# Mutating an antibody Fv against a bacterial zinc ribbon protein

The target was a bacterial C4-type zinc ribbon domain-containing protein: MKGKMNPQVTILLKLHKLEKNGNGVGKVKDFRSLEKHLDPTLLKRYQKLKERKGTAVAVLENGVCSGCQMVYPDSHEMLRYKNFIRTCEYCGRLLVVTERASKTSVA

The starting Fv, with VH and VL each numbered sequentially, was: VH: EVQLQQSGPELVKPGASVKMSCKASGYTFTSGSMHWVKQKPGQGLEWIGYIVPAFGNTKYNEKFKGKATLTSDKSSSTAYMELSSLTSEDSAVYYCARLSPLHYWGQGTLVTVSA VL: DIVMTQSPATLSVTPGDRVSLSCRASQSVYVNLHWYRQKSHESPRLLIKYAKFLESGIPSRFSGSGSGSDFTLSINSVEPEDVGVYYCQNTFDTPYTFGSGTKLEIK

Predicted complex (target, then binder):
Amino acid sequence: MKGKMNPQVTILLKLHKLEKNGNGVGKVKDFRSLEKHLDPTLLKRYQKLKERKGTAVAVLENGVCSGCQMVYPDSHEMLRYKNFIRTCEYCGRLLVVTERASKTSVA
Amino acid sequence: EVQLQQSGPELVKPGASVKMSCKASGYTFTSGSMHWVKQKPGQGLEWIGYIVPAFGNTKYNEKFKGKATLTSDKSSSTAYMELSSLTSEDSAVYYCARLSPLHYWGQGTLVTVSA
Amino acid sequence: DIVMTQSPATLSVTPGDRVSLSCRASQSVYVNLHWYRQKSHESPRLLIKYAKFLESGIPSRFSGSGSGSDFTLSINSVEPEDVGVYYCQNTFDTPYTFGSGTKLEIK
């Protein structure tokens, strides 16, 4: 679990990938196995957001929140802080800021 | 350079409303968020909420729901805050500030509520 | 609401002193913690962003450390111009609460 990234960031990125592939019945075990490793406060937020919006995690891609498409004008400066979690000011999702996500092509 | 110019001081009576402005320049107004912060005389800072001018969506500190209303006008690059049903507890300096963290601050608008 | 607790409330120092100001969050804010200084009759000014990164134009005698729920702002040699009130702020989740402040004054 530990590597270059905060473990909570890694878990959220994996949950984000699961969310992109849909919330099918066959994936309940995969969600639960990841969710149990979230800090209690993050878990509450994750579950509430997923209930309200269908997806709870966004990534900062090319300066844009992947959940709501709102542009972050200081995105290059934000990436200097490496790996962290914030709340998207525009949509409320858990917004993961990481160098890995910033290299995702538009498509 | 980013500048946030706030409207002048207000002397108002209890029960009235006041609407103050924050005119932005030096950046694309629809880019990012505009926050509002209260500071009572000799006291600390209190986050009120923000507006996102691009969409007009807002987020409020629950303490200020029903008290503060945040709006903006894209054509004039101006954010507004209206305070309603004023009491002496509303006497304060009110700041607008851009982005999170708050990189750019206006000079503040003093509101004095006096019978 | 995330409560930000600052200590001490007041710090009286002599120029040249090394000082440390404490900020504690009631739950983890990860690195979403920022420090501001407000001089008398002025707007607050951002000093340190994301716990440890100096804002452009801030002297190098200022530094920040911490993550999670315990944060410190340090001034390694206080100058008379550093007089003012120092606030920490959470931006992990709304409301984006400030601490109550630490007043730094010269003896």

All structures and changes in binding described here were predicted by computation, not observed in experiments.

1. The starting Fv served as the reference for VH G32A + VL Y30I. VH Gly32 grazed target Pro73 and Tyr90, while VL Tyr30 lay against target Gln8 and Leu42 and hydrogen-bonded to Asp39. The modelled interaction became much weaker, with no reliable binding geometry. Isoleucine cannot make tyrosine's hydrogen bond, and alanine restricts the backbone more than glycine, so either mutation could have been responsible.

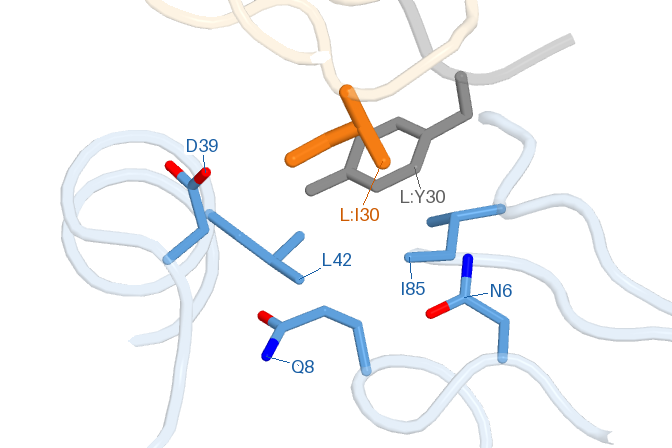
VL Y30I near target Gln8, Asp39 and Leu42, with the old side chain gray, the new one orange and target residues blue. The close-ups each come from a single predicted structure, whose polar contacts are dashed; the text follows the consensus of the predictions, so the two can differ.

2. VH P101S + VL Y30Q replaced the same tyrosine and a CDR-H3 proline that had no persistent target contact. The modelled interaction grew stronger, and this variant became the reference. The Fv shifted, and VL Gln30 hydrogen-bonded to target Asn6 and rested on Ile85, while VH Ser101 still made no lasting contact. Glutamine's flexible amide may have suited this partly polar patch, or serine may have relaxed the loop.

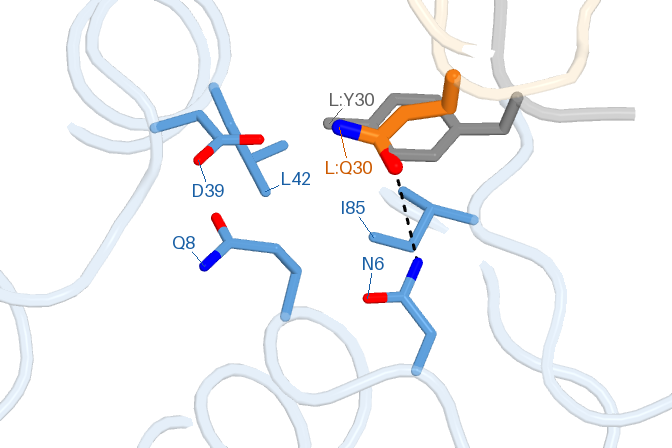
VL Y30Q among target Asn6, Gln8, Asp39, Leu42 and Ile85.

3. VH S101P + VL Q30H restored the proline and put histidine in place of the glutamine touching target Asn6 and Ile85. A much weaker modelled interaction resulted, and the Fv could not be placed with confidence. The starting Fv had accommodated proline, which cast some suspicion on histidine's short, rigid side chain.

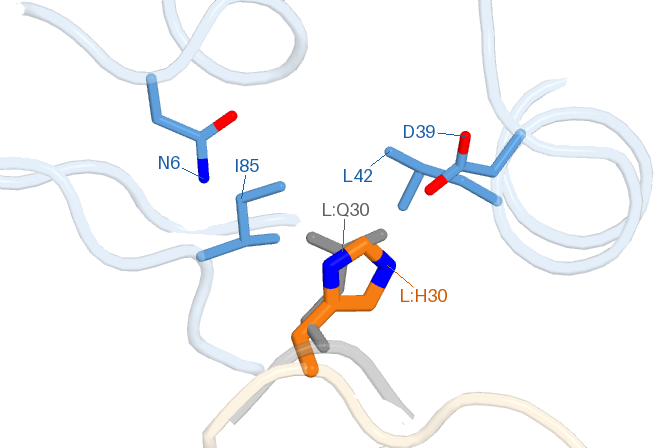
VL Q30H beside target Asn6 and Ile85.

4. VL Q30A + F53I shortened that glutamine and replaced a CDR-L2 ring lying against target Tyr81 and Phe84. The modelled interaction weakened sharply, leaving the arrangement uncertain. Alanine has no amide to offer Asn6, and branched isoleucine may have fitted the target's aromatic patch less well than a flat ring.

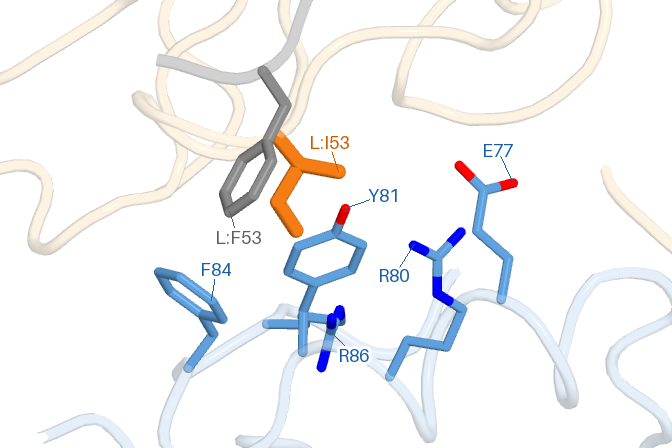
VL F53I near target Tyr81 and Phe84.

5. VL F53I + F92D paired the same CDR-L2 mutation with one in CDR-L3. VL Phe92 covered target Leu42 and Leu94, and its backbone hydrogen-bonded to Arg45 and Thr87. The modelled interaction was far weaker, with no dependable structure. Aspartate could in principle keep the backbone bonds, but a charge against two leucines was probably costly, as the loss of VL Phe53 may also have been.

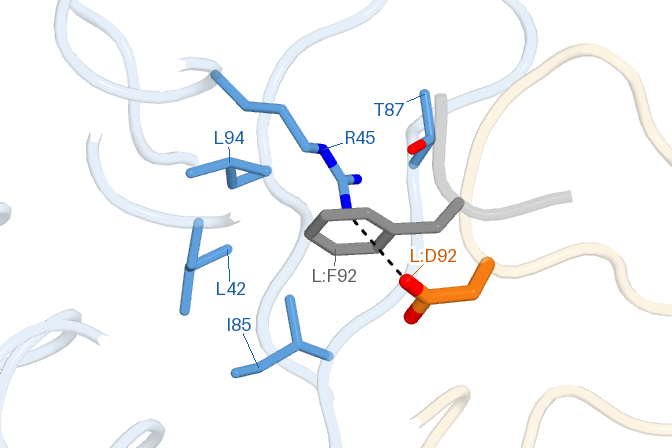
VL F92D near target Leu42, Arg45, Thr87 and Leu94.

6. VH S33K + L102K introduced two positive charges where VH Ser33 brushed target Glu89 and VH Leu102 brushed target Asp74. The modelled interaction became much weaker, and no convincing complex emerged. Nearby acids did not guarantee salt bridges, perhaps because a long lysine lacked room.

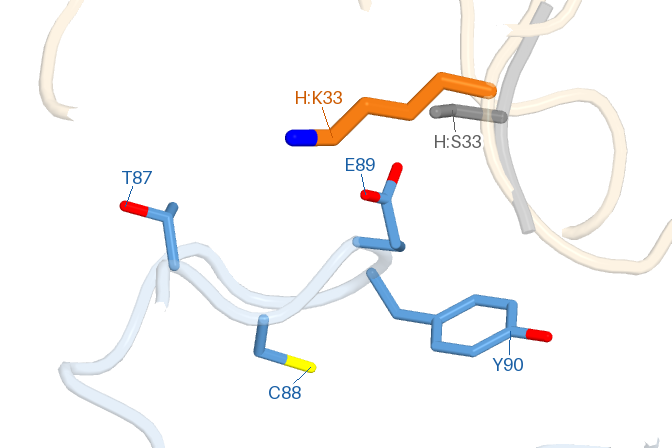
VH S33K near target Glu89 and Tyr90.

7. VH L102F + VL F92N enlarged the leucine near target Asp74 and replaced the ring covering target Leu42 and Leu94. Again the modelled interaction was much weaker and the geometry unresolved. Neutral asparagine, like aspartate, would supply little nonpolar surface to the leucines, although the added VH bulk could also have interfered.

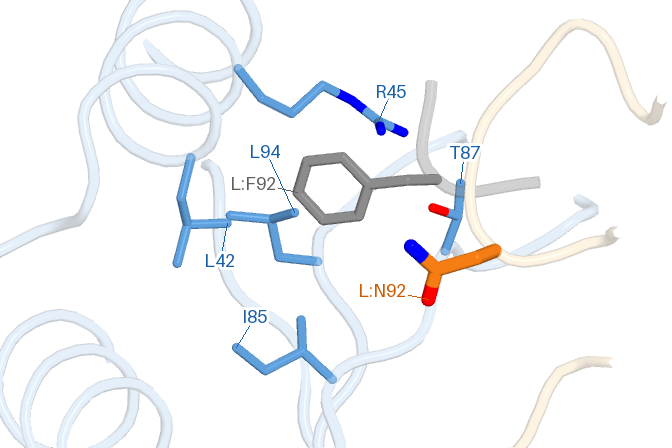
VL F92N beside target Leu42 and Leu94.

8. VH S33D + VL Y50L altered the serine near target Glu89 and a tyrosine nestled against target Tyr81, Phe84 and Arg86. The modelled interaction weakened greatly, without a trustworthy orientation. Aspartate may have repelled Glu89, and leucine lacks the aromatic face that suits neighbouring rings and arginine.

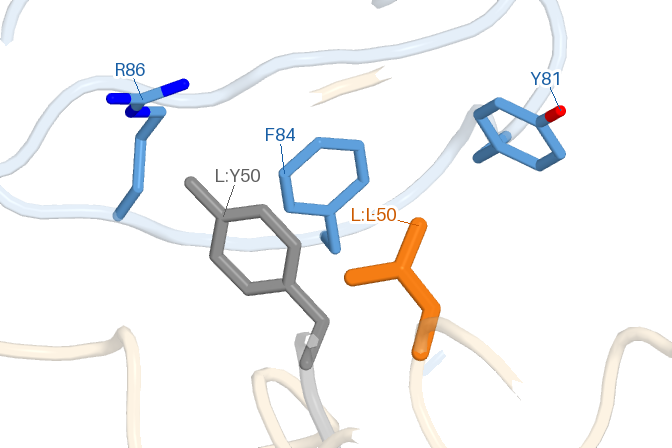
VL Y50L with target Tyr81, Phe84 and Arg86.

9. In VH S100R + VL N32V, the original serine lightly touched target Glu89, and the asparagine hydrogen-bonded to the backbone of target Ile85. This variant had a far weaker modelled interaction and no well-defined placement. Valine's side chain cannot form that bond, and arginine may have been too large for the serine's space.

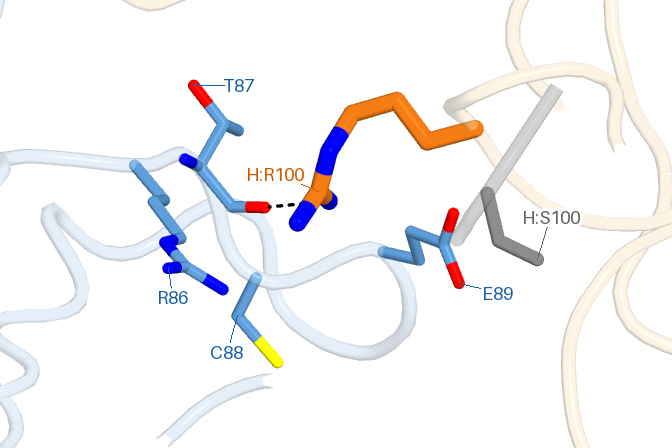
VH S100R near target Arg86, Thr87 and Glu89.

10. VL Q30T + N32V replaced two CDR-L1 amides, which bonded to target Asn6 and the Ile85 backbone, respectively. The modelled interaction was much weaker, and the complex remained uncertain. Both variants carrying N32V fared poorly, suggesting that the bond to the backbone mattered, though neither isolated it.

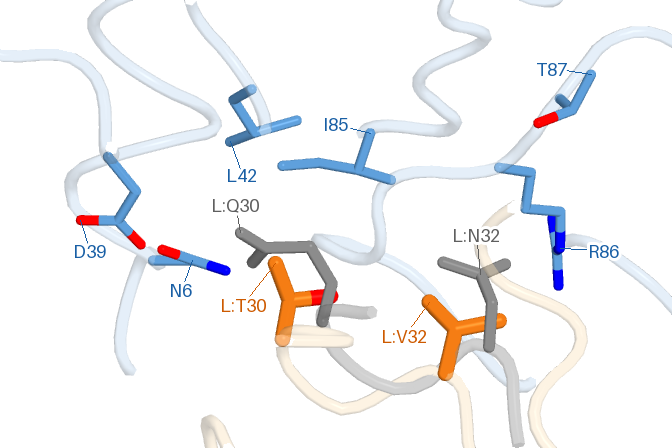
VL Q30T + N32V near target Asn6 and Ile85.

11. VH V52R + L102D placed charges where the valine touched target Tyr90 and the leucine skimmed target Asp74. The modelled interaction became stronger, making this the new reference. The Fv shifted, and VH Arg52 formed salt bridges with target Asp74 and Glu89 while lying along Tyr72 and Tyr90. Arginine's long, flat-tipped cation suits such a mix of acids and rings. It probably drove the gain, since VH Asp102 sat near the like-charged target Glu77, but the mutations were not tested separately.

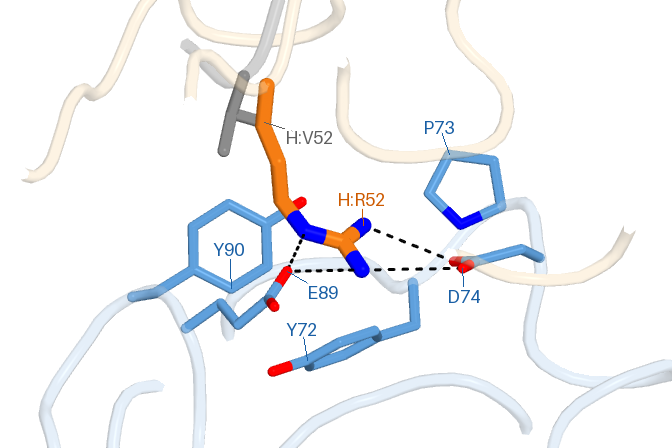
VH V52R among target Tyr72, Asp74, Glu89 and Tyr90, with the models superimposed.

12. VH R52V + VL Q30I exchanged the arginine bridging target Asp74 and Glu89, along with the glutamine that now touched only target Ile85. The modelled interaction turned far weaker, with no credible docking arrangement. Losing the salt bridges was a plausible cause, but isoleucine at VL position 30 had also accompanied the large loss in variant 1.

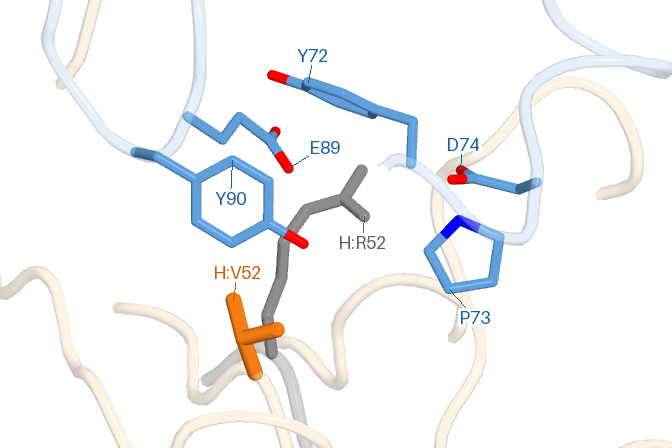
VH R52V near target Asp74, Glu89 and Tyr90, with the models superimposed.

13. VH F55N + VL Q30F removed a ring lying on target Met70, Val71 and Tyr90 and added one beside target Ile85. The modelled interaction became much weaker. VL Phe30 kept the Ile85 contact, whereas VH Asn55 had no stable partner. The lost hydrophobic packing in CDR-H2 was the likelier explanation, though a cost from VL Phe30 could not be excluded.

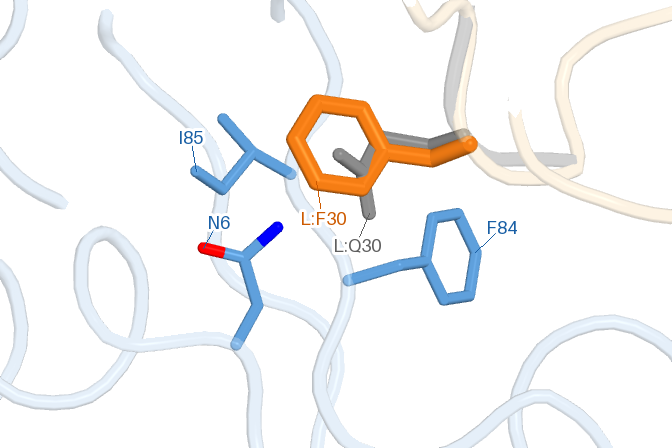
VL Q30F near target Asn6, Phe84 and Ile85, with the models superimposed.

14. VH Y50W + N57L replaced two CDR-H2 residues that hydrogen-bonded to the backbone of target Glu89. The tyrosine also leaned on Glu89, and the asparagine on target Tyr90. The modelled interaction strengthened, and the variant became the reference. Both hydrogen bonds disappeared, but VH Trp50 lay against Glu89 and VH Leu57 against Tyr90, while VH Phe55 moved onto target Pro73. Greater nonpolar burial by the pair may have outweighed the lost bonds.

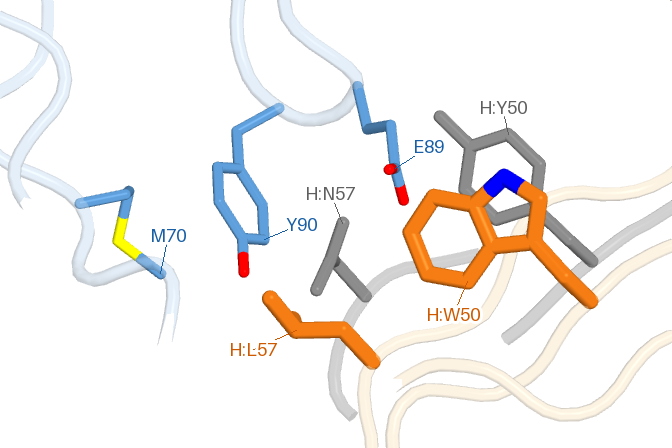
VH Y50W + N57L near target Met70, Glu89 and Tyr90.

15. VH L57F + VL V31I enlarged hydrophobic residues touching target Tyr90 and Phe84, respectively. The modelled interaction was essentially unchanged, so the reference was retained. Both contacts persisted, and VH Phe57 also reached target Met70. The contacts did not explain why this extra packing brought no gain.

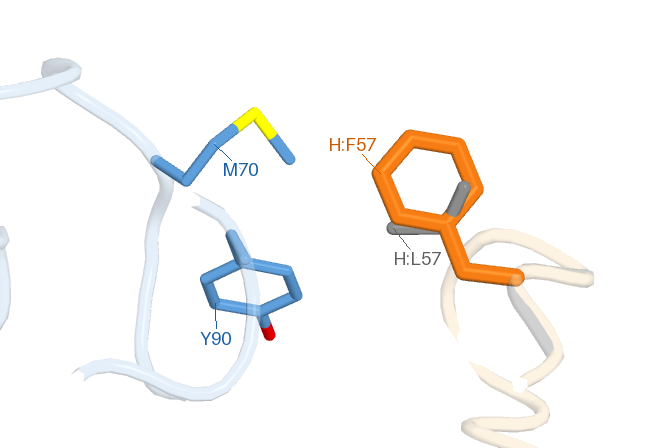
VH L57F beside target Met70 and Tyr90.

Variant 14 was the best overall, with a confidently modelled interface and a far stronger predicted interaction than the starting Fv. It carried VH Y50W + V52R + N57L + P101S + L102D and VL Y30Q.

Its sequence was: VH: EVQLQQSGPELVKPGASVKMSCKASGYTFTSGSMHWVKQKPGQGLEWIGWIRPAFGLTKYNEKFKGKATLTSDKSSSTAYMELSSLTSEDSAVYYCARLSSDHYWGQGTLVTVSA VL: DIVMTQSPATLSVTPGDRVSLSCRASQSVQVNLHWYRQKSHESPRLLIKYAKFLESGIPSRFSGSGSGSDFTLSINSVEPEDVGVYYCQNTFDTPYTFGSGTKLEIK

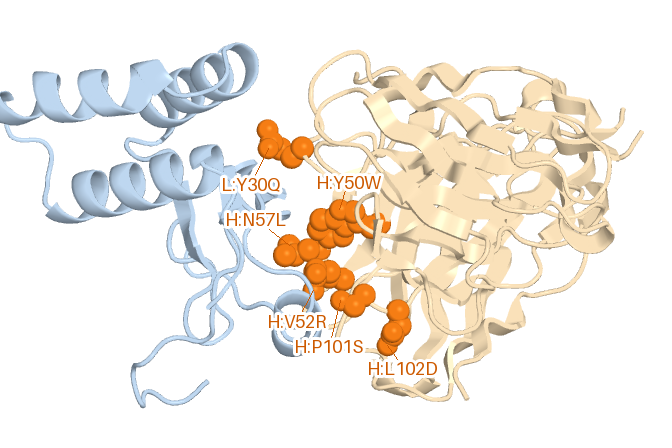
The whole final complex, with the target pale blue, the Fv pale orange and side chains that differ from the start as orange spheres.

For this target, the predictions favored arginine at VH 52, bridging target Asp74 and Glu89, surrounded by hydrophobic residues: VH Trp50 on Glu89, VH Phe55 on Pro73, and leucine or phenylalanine at VH 57 on Tyr90. Small polar residues suited CDR-H3, where VH Ser100 and Ser101 ultimately hydrogen-bonded to target Glu77. Nearby, VH Arg98 paired with Glu77 and VH Asp102 with target Arg80.

In VL, the predictions favored rings at positions 50 and 53 against the target's Tyr81 and Phe84 patch, and at 92, which ended up against target Ile85 and Arg86. They also favored glutamine at VL 30 beside Ile85, asparagine at VL 32 for the Ile85 backbone, and a small hydrophobic residue at VL 31 on Phe84. VL Asp93 retained its salt bridge to target Arg45.

Because mutations came in pairs, the cautions apply to combinations more firmly than to single residues. The predictions disfavored variants that removed the rings at VH 55 or VL 50, 53 or 92, replaced the amides at VL 30 or 32, or put charged side chains at VH 33 or 100.